The target was a histidine kinase from Cellvibrionaceae.

Target sequence, possibly a single domain of the protein: MTSSVDAETLTMLKDVMEDDFDTLITTYVDDVVARIPRLKAALGSQNFEDLRHCAHSLKGSSSNLGALPLADLCMQVETLAKEMCVEGVEPLLTQIETEFHQVKAQLEAF

Starting nanobody, numbered sequentially along the chain: DVQLQASGGGSVQAGGSLRLSCVASQNIYPAIVSGWYRQVPGSQRERVALIFSRLAFYAGSVEGRFTISRDNAKNSIYLQMNNLKPEDSAVYYCRAIWSRDYWGQGTQVTVSS

Co-folded model of the target and the binder:
């Protein structure tokens, strides 16, 4: 089973961030919690610019944290949003929620 | 190879302001972490301000006085330093972590009483 978060990246971030590491993790988790409903709302209103922007931002922060499976799902949403394509987005948002729960669990156990 | 060029240092009286710039030779946007450190001769380099994605983090001694920012179109990060104190005098270094750890050459900040 592939890890949801790269431990080597987390170790480097903990070293670099020092006292701010826990705040970084908490802030990232809170940001994802806030963005998932925004992705759903953007899909529901077919606001492809907002869908693309939100997915792009989540992709970037997830990739930098080492949450590469989550970042890949966000990239797929971003690609569909650029194409103004609704089909396939809802299943991806469900997968994003599922993957995020795994990411959150691994961050908490770190 | 990435090169970071720090600038904007100088001499200023206490209470004054300076704005540091760090221009990267390549798109700094992919950097995992970027920011500013400072060092007084004989001391360890200390963290001042960092950006991770869109989040900014500050050392307690500068919070509320310094603001870090990023301009991806200019491949640059900045440090706005307000209400400067003599203890802020140091060489300021920018740092970016990509696949490797990159440092700028530094820019001197001198704050006089």
């Amino acid at each position: 089973m592939t890890s949801s978060v790269d431990a080597e990246t987390l170790t480097m971030l903990k070293d670099v961030m020092e006292d701010d590491f826990d705040t970084l993790i908490t802030t990232y988790v809170d940001d994802v919690v806030a963005r998932i409903p925004r992705l759903k709302a953007a899909l529901g209103s077919q606001n492809f610019e907002d869908l693309r922007h939100c997915a792009h931002s989540l992709k970037g922060s997830s990739s930098n944290l080492g949450a590469l499976p989550l970042a890949d799902l966000c990239m797929q949403v971003e690609t569909l949003a650029k194409e103004m394509c609704v089909e396939g987005v809802e299943p991806l948002l469900t997968q994003i929620e599922t993957e995020f729960h795994q990411v959150k669990a691994q961050l908490e156990a770190f | 190879d990435v090169q970071l060029q720090a600038s904007g240092g100088g001499s200023v009286q206490a209470g004054g302001s300076l704005r540091l710039s760090c221009v990267a030779s390549q798109n700094i946007y992919p950097a995992i972490v970027s920011g500013w450190y400072r060092q007084v001769p004989g001391s360890q380099r200390e963290r001042v301000a960092l950006i991770f994605s869109r989040l900014a983090f500050y050392a307690g001694s500068v919070e509320g006085r310094f603001t870090i920012s990023r301009d991806n179109a200019k491949n640059s990060i900045y440090l706005q330093m307000n209400n400067l104190k003599p203890e802020d005098s140091a060489v300021y270094y920018c740092r970016a972590i990509w696949s490797r750890d990159y440092w700028g050459q530094g820019t001197q900040v001198t704050v006089s009483s």

All structures and binding outcomes described here came from computation, and none was measured.

The first mutant, F52N in CDR2, was predicted to bind more weakly than the starting design, which served as the baseline. The binder's F52 had rested against target residues L13, L24, N64 and L65, a largely hydrophobic patch. With asparagine there, the complex could not be modelled reliably. A small amide was probably a poor substitute for a broad ring among these leucines.

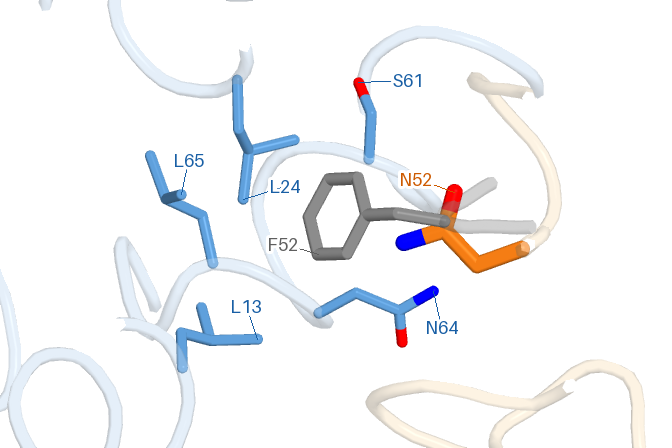
F52N laid onto the baseline pose, with the old side chain in gray, the new one in orange and target residues L13, L24, S61, N64 and L65 in blue. Throughout, dashed lines are the polar contacts of just the one model drawn; the description keeps to bonds found in a majority of the models.

Predicted affinity decreased sharply with I32L+F52M. In CDR1, I32 had contacted the target's M12 and L13, next to the patch occupied by the binder's F52. The mutant had no dependable pose. Both replacements were hydrophobic, which suggested that hydrophobicity alone was not enough and that shape mattered, although the two edits could not be separated.

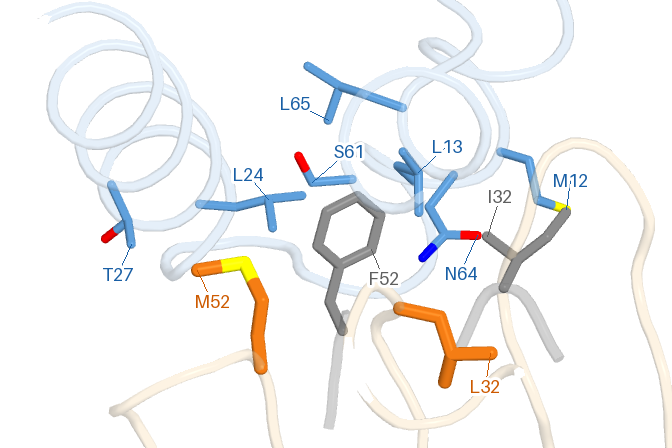
I32L+F52M with target residues M12, L13, L24, T27, S61, N64 and L65.

Y29N+F52E was inferior by the score. Position 29 in CDR1 had no consistent contact with the target as either residue. Glutamate at 52 kept only the target's L24, giving up L13, N64 and L65, and the neighboring binder residue S53 no longer lay against target S61. These losses pointed to F52E, which brought a charge to a nonpolar surface, though a contribution from Y29N was not excluded.

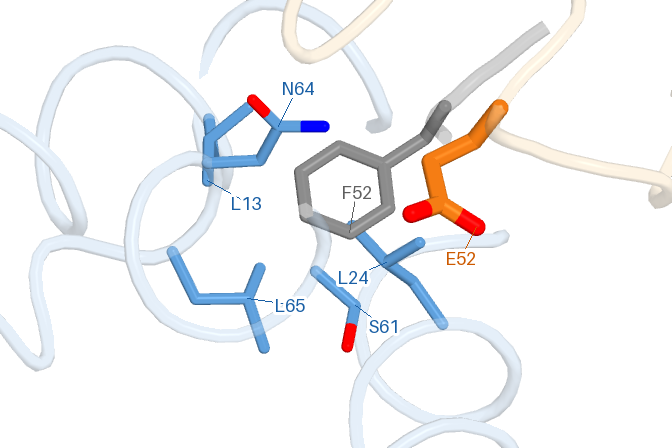
F52E with target residues L13, L24, S61, N64 and L65.

The mutant L55G+I97T was predicted to bind much more weakly. L55 in CDR2 had leaned on the target's T27, and I97 in CDR3 on its M12 and V16. Glycine removed the first side chain, while threonine made the second smaller and more polar. No trustworthy pose emerged, plausibly because nonpolar contact was reduced at separate parts of the interface at once.

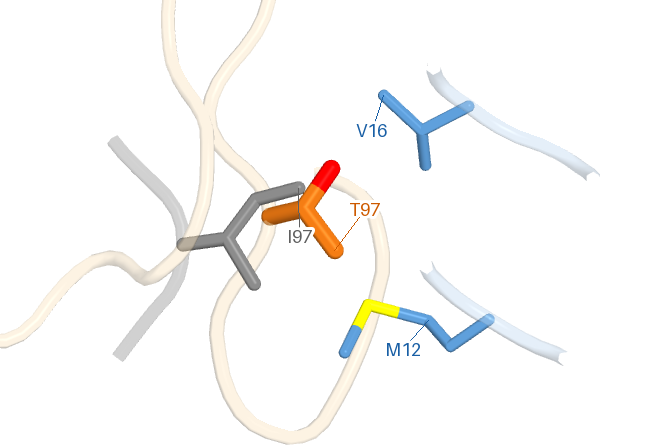
I97T with target residues M12 and V16.

With V33A+Y58A, predicted affinity decreased. V33 in CDR1 had only grazed the target's L13 and V16, and Y58 in CDR2 had been at the limit of contact with its D20. The binding mode of the mutant was uncertain. Such light contacts did little to explain the result, and either truncation might instead have removed support for the binder's own loops.

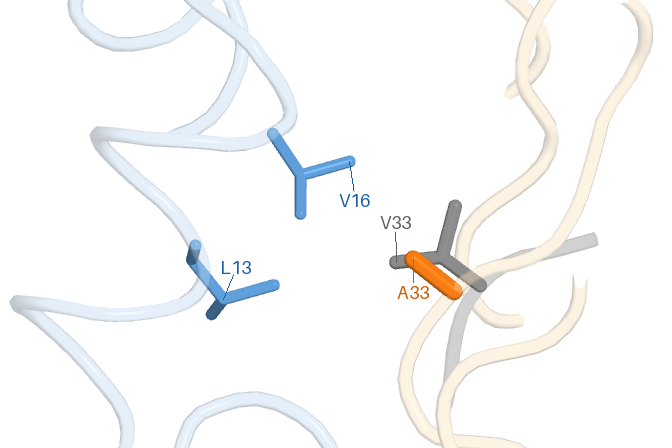
V33A with target residues L13 and V16.

Y58L alone was about level with the baseline by the score and was not kept. Leucine lost the tyrosine's faint contact with target D20 and formed no lasting one in its place. That contact therefore seemed dispensable, and position 58 did not appear to need an aromatic ring.

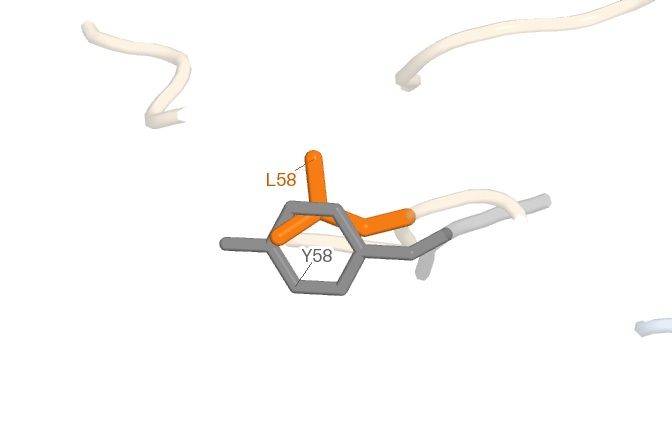
Y58L, with no target residue close enough to be drawn.

V33Y+S53Y was predicted to bind more weakly. The small S53 in CDR2 had sat against the target's S61 and formed a hydrogen bond with its N64, while the binder's V33 lay lightly on target L13 and V16. The mutant could not be placed on the target with confidence. Crowding by one or both tyrosines was a likely cause.

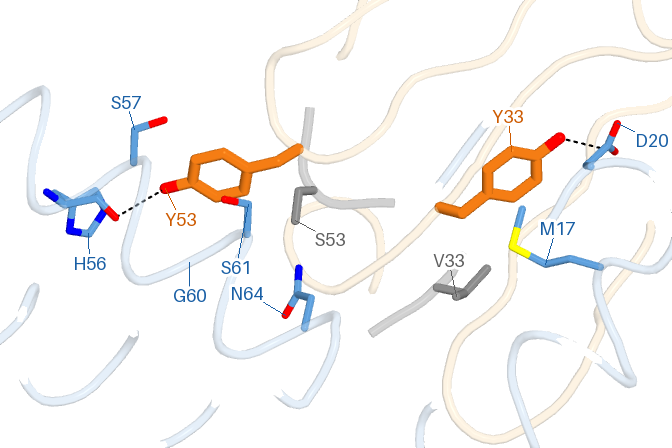
V33Y+S53Y with target residues M17, D20, H56, S57, G60, S61 and N64.

Predicted affinity increased with R54G+A56P, both in CDR2. R54 had formed a hydrogen bond with the target's S57, but had also held its positive charge close to the target's R35. Neither G54 nor position 56, before or after the edit, made persistent contact. Relief of charge repulsion may have outweighed the lost hydrogen bond, and glycine and proline may also have favored a suitable loop shape. Both edits were carried forward in the new baseline.

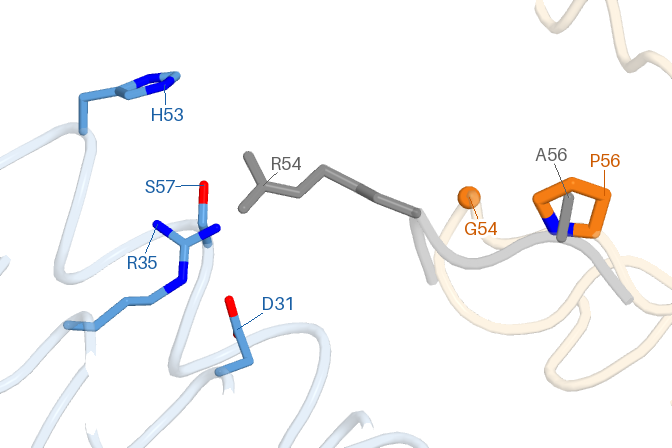
R54G+A56P with target residues D31, R35, H53 and S57.

S53Y+R95F was far inferior by the score. It removed the serine that met the target's S61 and N64, along with a CDR3 arginine that had just reached target V16. No reliable pose was obtained. Both mutants containing Y53 had now fared poorly, consistent with limited room at that position, but each carried a second edit that could have been responsible.

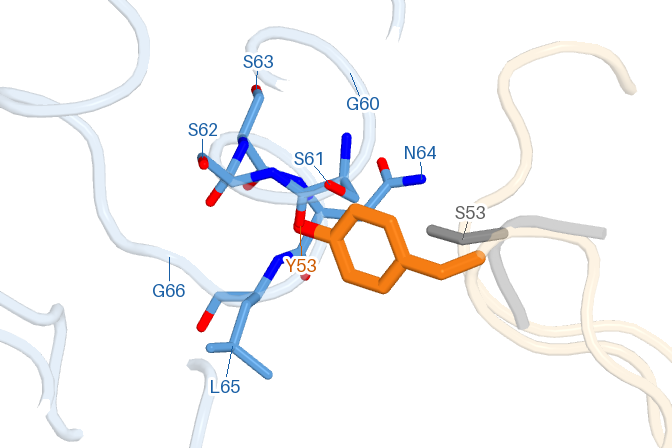
S53Y laid onto the baseline pose, with target residues G60, S61, S62, S63, N64, L65 and G66.

The single edit S53P decreased predicted affinity. Proline lost both the contact with target S61 and the hydrogen bond to target N64, which it now only brushed. Proline has no hydroxyl or backbone NH to donate a hydrogen bond, and it restricts the backbone. The position thus appeared to need serine's polarity or flexibility as well as a compact side chain.

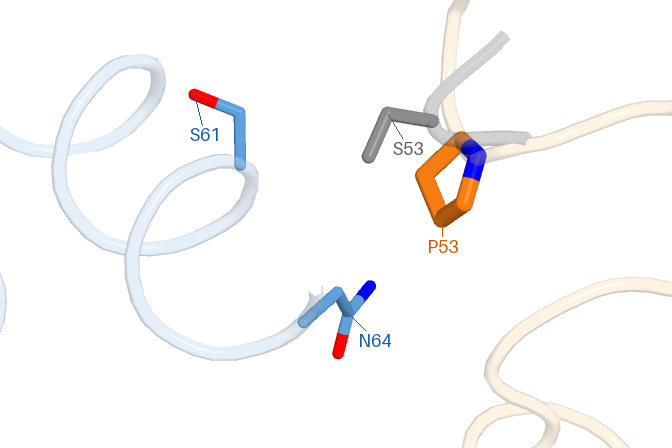
S53P with target residues S61 and N64.

F52Y was predicted to bind more weakly. Tyrosine stayed against the target's L13, L24 and N64 and formed hydrogen bonds to the backbone of N64 and L65, but lost the nonpolar contact with L65. Elsewhere, binder L50 came away from target M17, binder L55 from target T27, and binder F57 from target L24. Accommodating the hydroxyl seemed to shift CDR2, at a cost that the new hydrogen bonds did not repay.

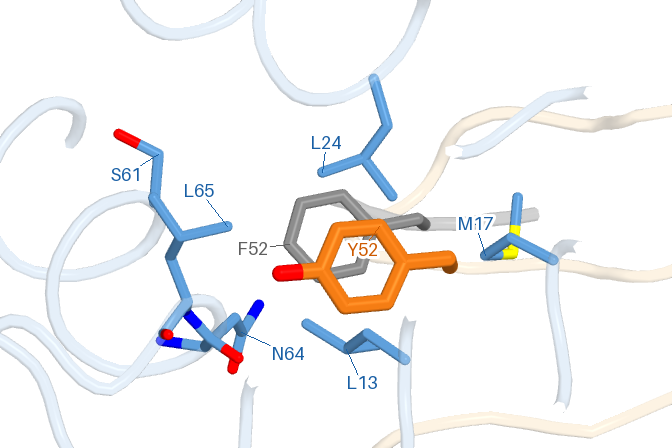
F52Y with target residues L13, M17, L24, S61, N64 and L65.

A large decrease in predicted affinity followed S53T+I97A. Threonine remained against the target's S61 and N64 but lacked serine's hydrogen bond, and alanine still reached target M12 and V16, though with a much smaller side chain. The binder's I32 and V33 even gained contact with target L13, as did its R95 with target V16. The missing hydrogen bond and reduced nonpolar bulk were plausible causes, but the contacts did not fully account for the size of the loss.

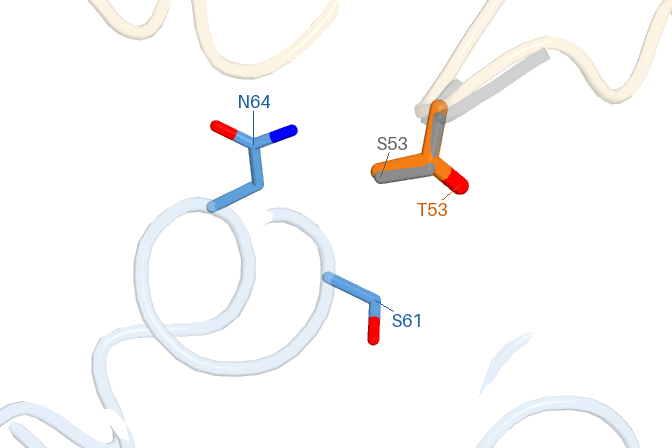
S53T with target residues S61 and N64.

A31P+L55I was superior by the score. In CDR1, A31 had made no regular contact, whereas proline came just within reach of the target's N64. Isoleucine at 55 touched target T27 more lightly than leucine had. These small changes did not explain the gain, although proline might have steadied CDR1 in a useful conformation. The pair was retained in the baseline.

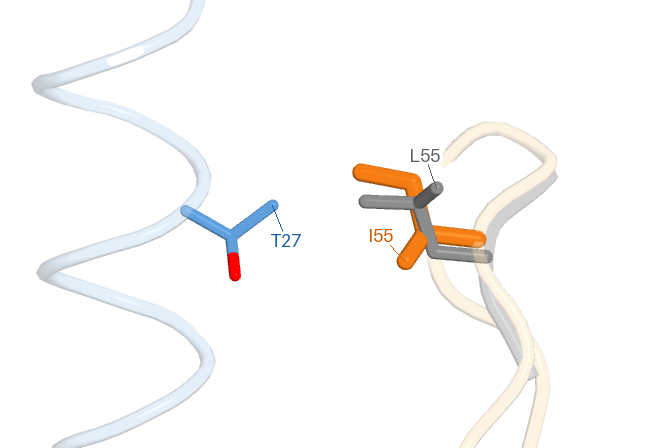
L55I with target residue T27.

The triple mutant I32M+V33I+F52W was predicted to bind more tightly. In this baseline, I32 had contacted the target's M12 and N64, and the longer methionine added T9. Isoleucine at 33 kept valine's contact with target V16 and extended to M17. Tryptophan at 52 retained target L24, N64 and L65, exchanged L13 for Y28, and formed a hydrogen bond to the N64 backbone. Larger, mostly nonpolar side chains appeared to fill this helical surface more completely, though the share of each was unresolved. All three entered the baseline.

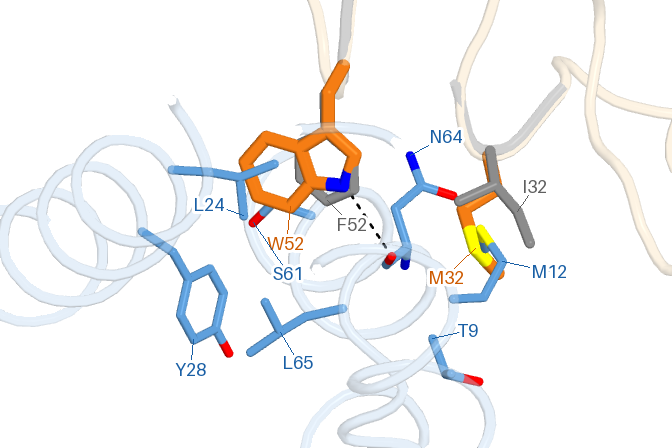
I32M+F52W with target residues T9, M12, L24, Y28, S61, N64 and L65.

The reversion W52F decreased predicted affinity. Phenylalanine regained the target's L13 but lost Y28 and the hydrogen bond to the N64 backbone. Binder M32 also parted from target T9, and binder L50 from target V16. This isolated a benefit of tryptophan in the current background. Its indole presumably supplied a hydrogen bond while preserving the surrounding nonpolar contacts, a combination that tyrosine had not achieved.

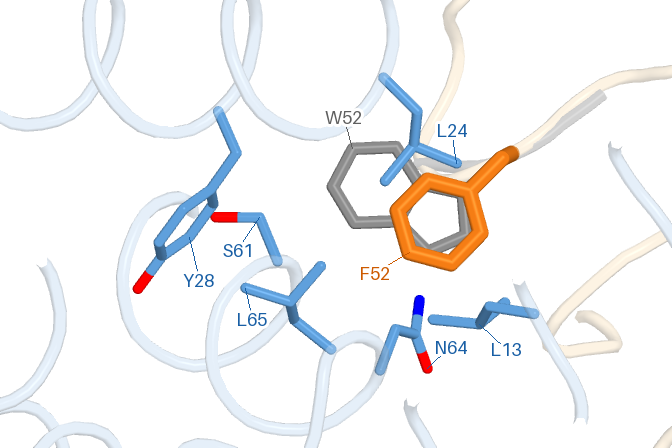
W52F with target residues L13, L24, Y28, S61, N64 and L65.

M32S was inferior by the score. Methionine had spanned the target's T9, M12 and N64, whereas serine lost T9 and scarcely reached the other two. The hydrogen bond from binder S53 to target N64 disappeared as well. A long nonpolar side chain at 32 therefore seemed to provide contact of its own and to help keep N64 aligned with CDR2.

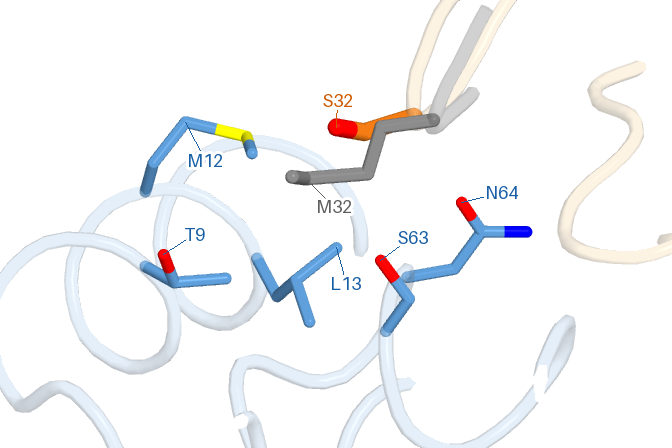
M32S with target residues T9, M12, L13, S63 and N64.

I33R was predicted to bind far more weakly. Isoleucine had nestled against the target's V16 and M17, and with arginine the complex had no well-defined pose. A long, charged side chain was probably hard to accommodate against these hydrophobic residues. Together with the alanine and tyrosine mutants, each of which carried another edit, this suggested a preference for a medium-sized aliphatic residue at 33.

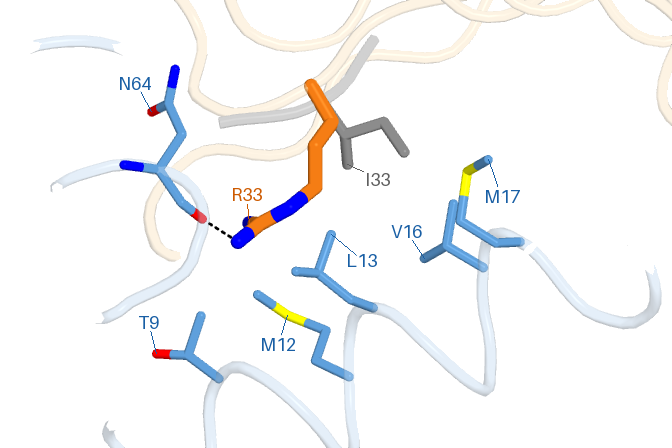
I33R with target residues T9, M12, L13, V16, M17 and N64.

For I55F, predicted affinity increased. Isoleucine had only skimmed the target's T27, while phenylalanine lay against both T27 and D31. The broader ring apparently covered more of that helix, enough to offset the loss of contact between binder L50 and target V16. This mutant became the baseline.

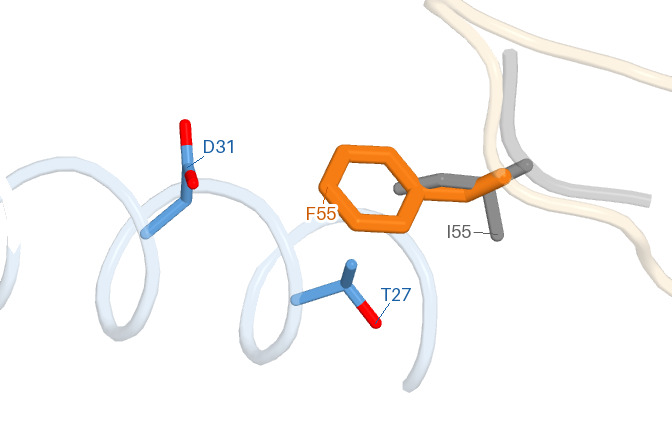
I55F with target residues T27 and D31.

F55H+I97M was predicted to bind more weakly and was not adopted. Histidine at 55 kept the target's T27 but lost D31, and methionine at 97 met target M12 and V16, as isoleucine had. The contact change pointed to the smaller, more polar ring at 55, but the greater flexibility of methionine might also have carried a cost.

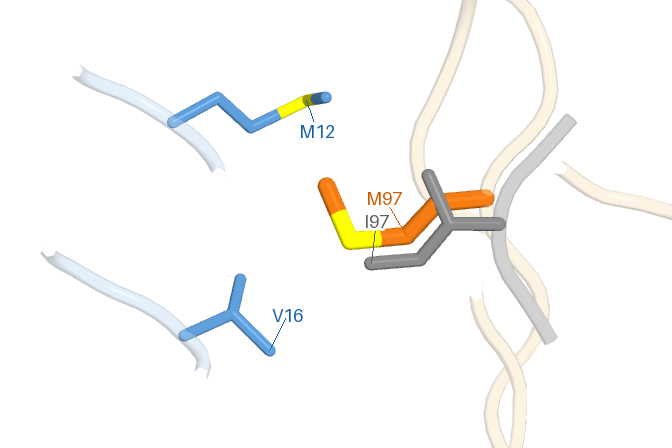
I97M with target residues M12 and V16.

The best design overall was the baseline reached with I55F, which differed from the start by A31P+I32M+V33I+F52W+R54G+L55F+A56P. It was far superior to the starting nanobody by the score, and its interface was modelled with confidence.

Final sequence: DVQLQASGGGSVQAGGSLRLSCVASQNIYPPMISGWYRQVPGSQRERVALIWSGFPFYAGSVEGRFTISRDNAKNSIYLQMNNLKPEDSAVYYCRAIWSRDYWGQGTQVTVSS

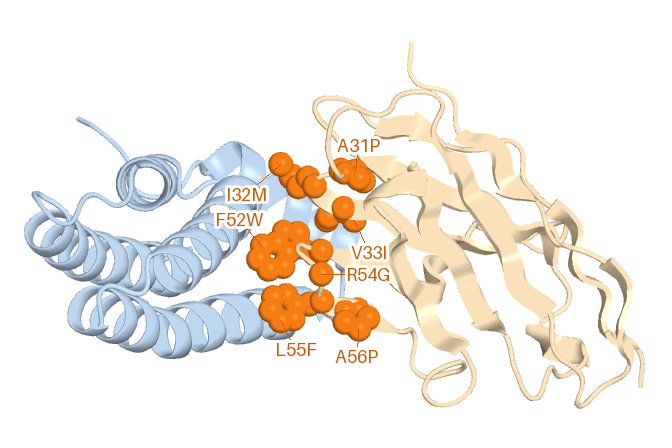
The whole final complex, with the target in pale blue, the binder in pale orange and the side chains that differ from the start as orange spheres.

Taken together, the predictions favored a binder that covered the target's largely hydrophobic helical surface with well-fitted nonpolar side chains, chiefly from CDR2. Tryptophan was preferred at binder position 52, where it met target L24, Y28, N64 and L65 and formed a hydrogen bond to the N64 backbone. Beside it, the small, polar S53 contacted target S61 and made another hydrogen bond to N64. Phenylalanine suited position 55, over target T27 and D31.

Aliphatic and methionine side chains were favored on the rest of the surface: M32 against target T9, M12 and N64, I33 against target L13 and V16 in the final model, and I97 against target M12 and V16. Three unedited binder residues also carried the interface, although their alternatives went untested. L50 contacted target M17, F57 lay across target M17, D20, T23 and L24, and the framework residue R47 formed a salt bridge with target D20. G54 and the prolines at 31 and 56 belonged to favored pairs of edits, without individual evidence of benefit.

The predictions disfavored asparagine or tyrosine at binder position 52, serine at 32, arginine at 33 and proline at 53. With less certainty, because the edits came in combinations, they also argued against a charge at 52, added bulk at 53, a positive charge at 54 near the target's R35, a small or polar residue at 55, and replacing the isoleucine at 97.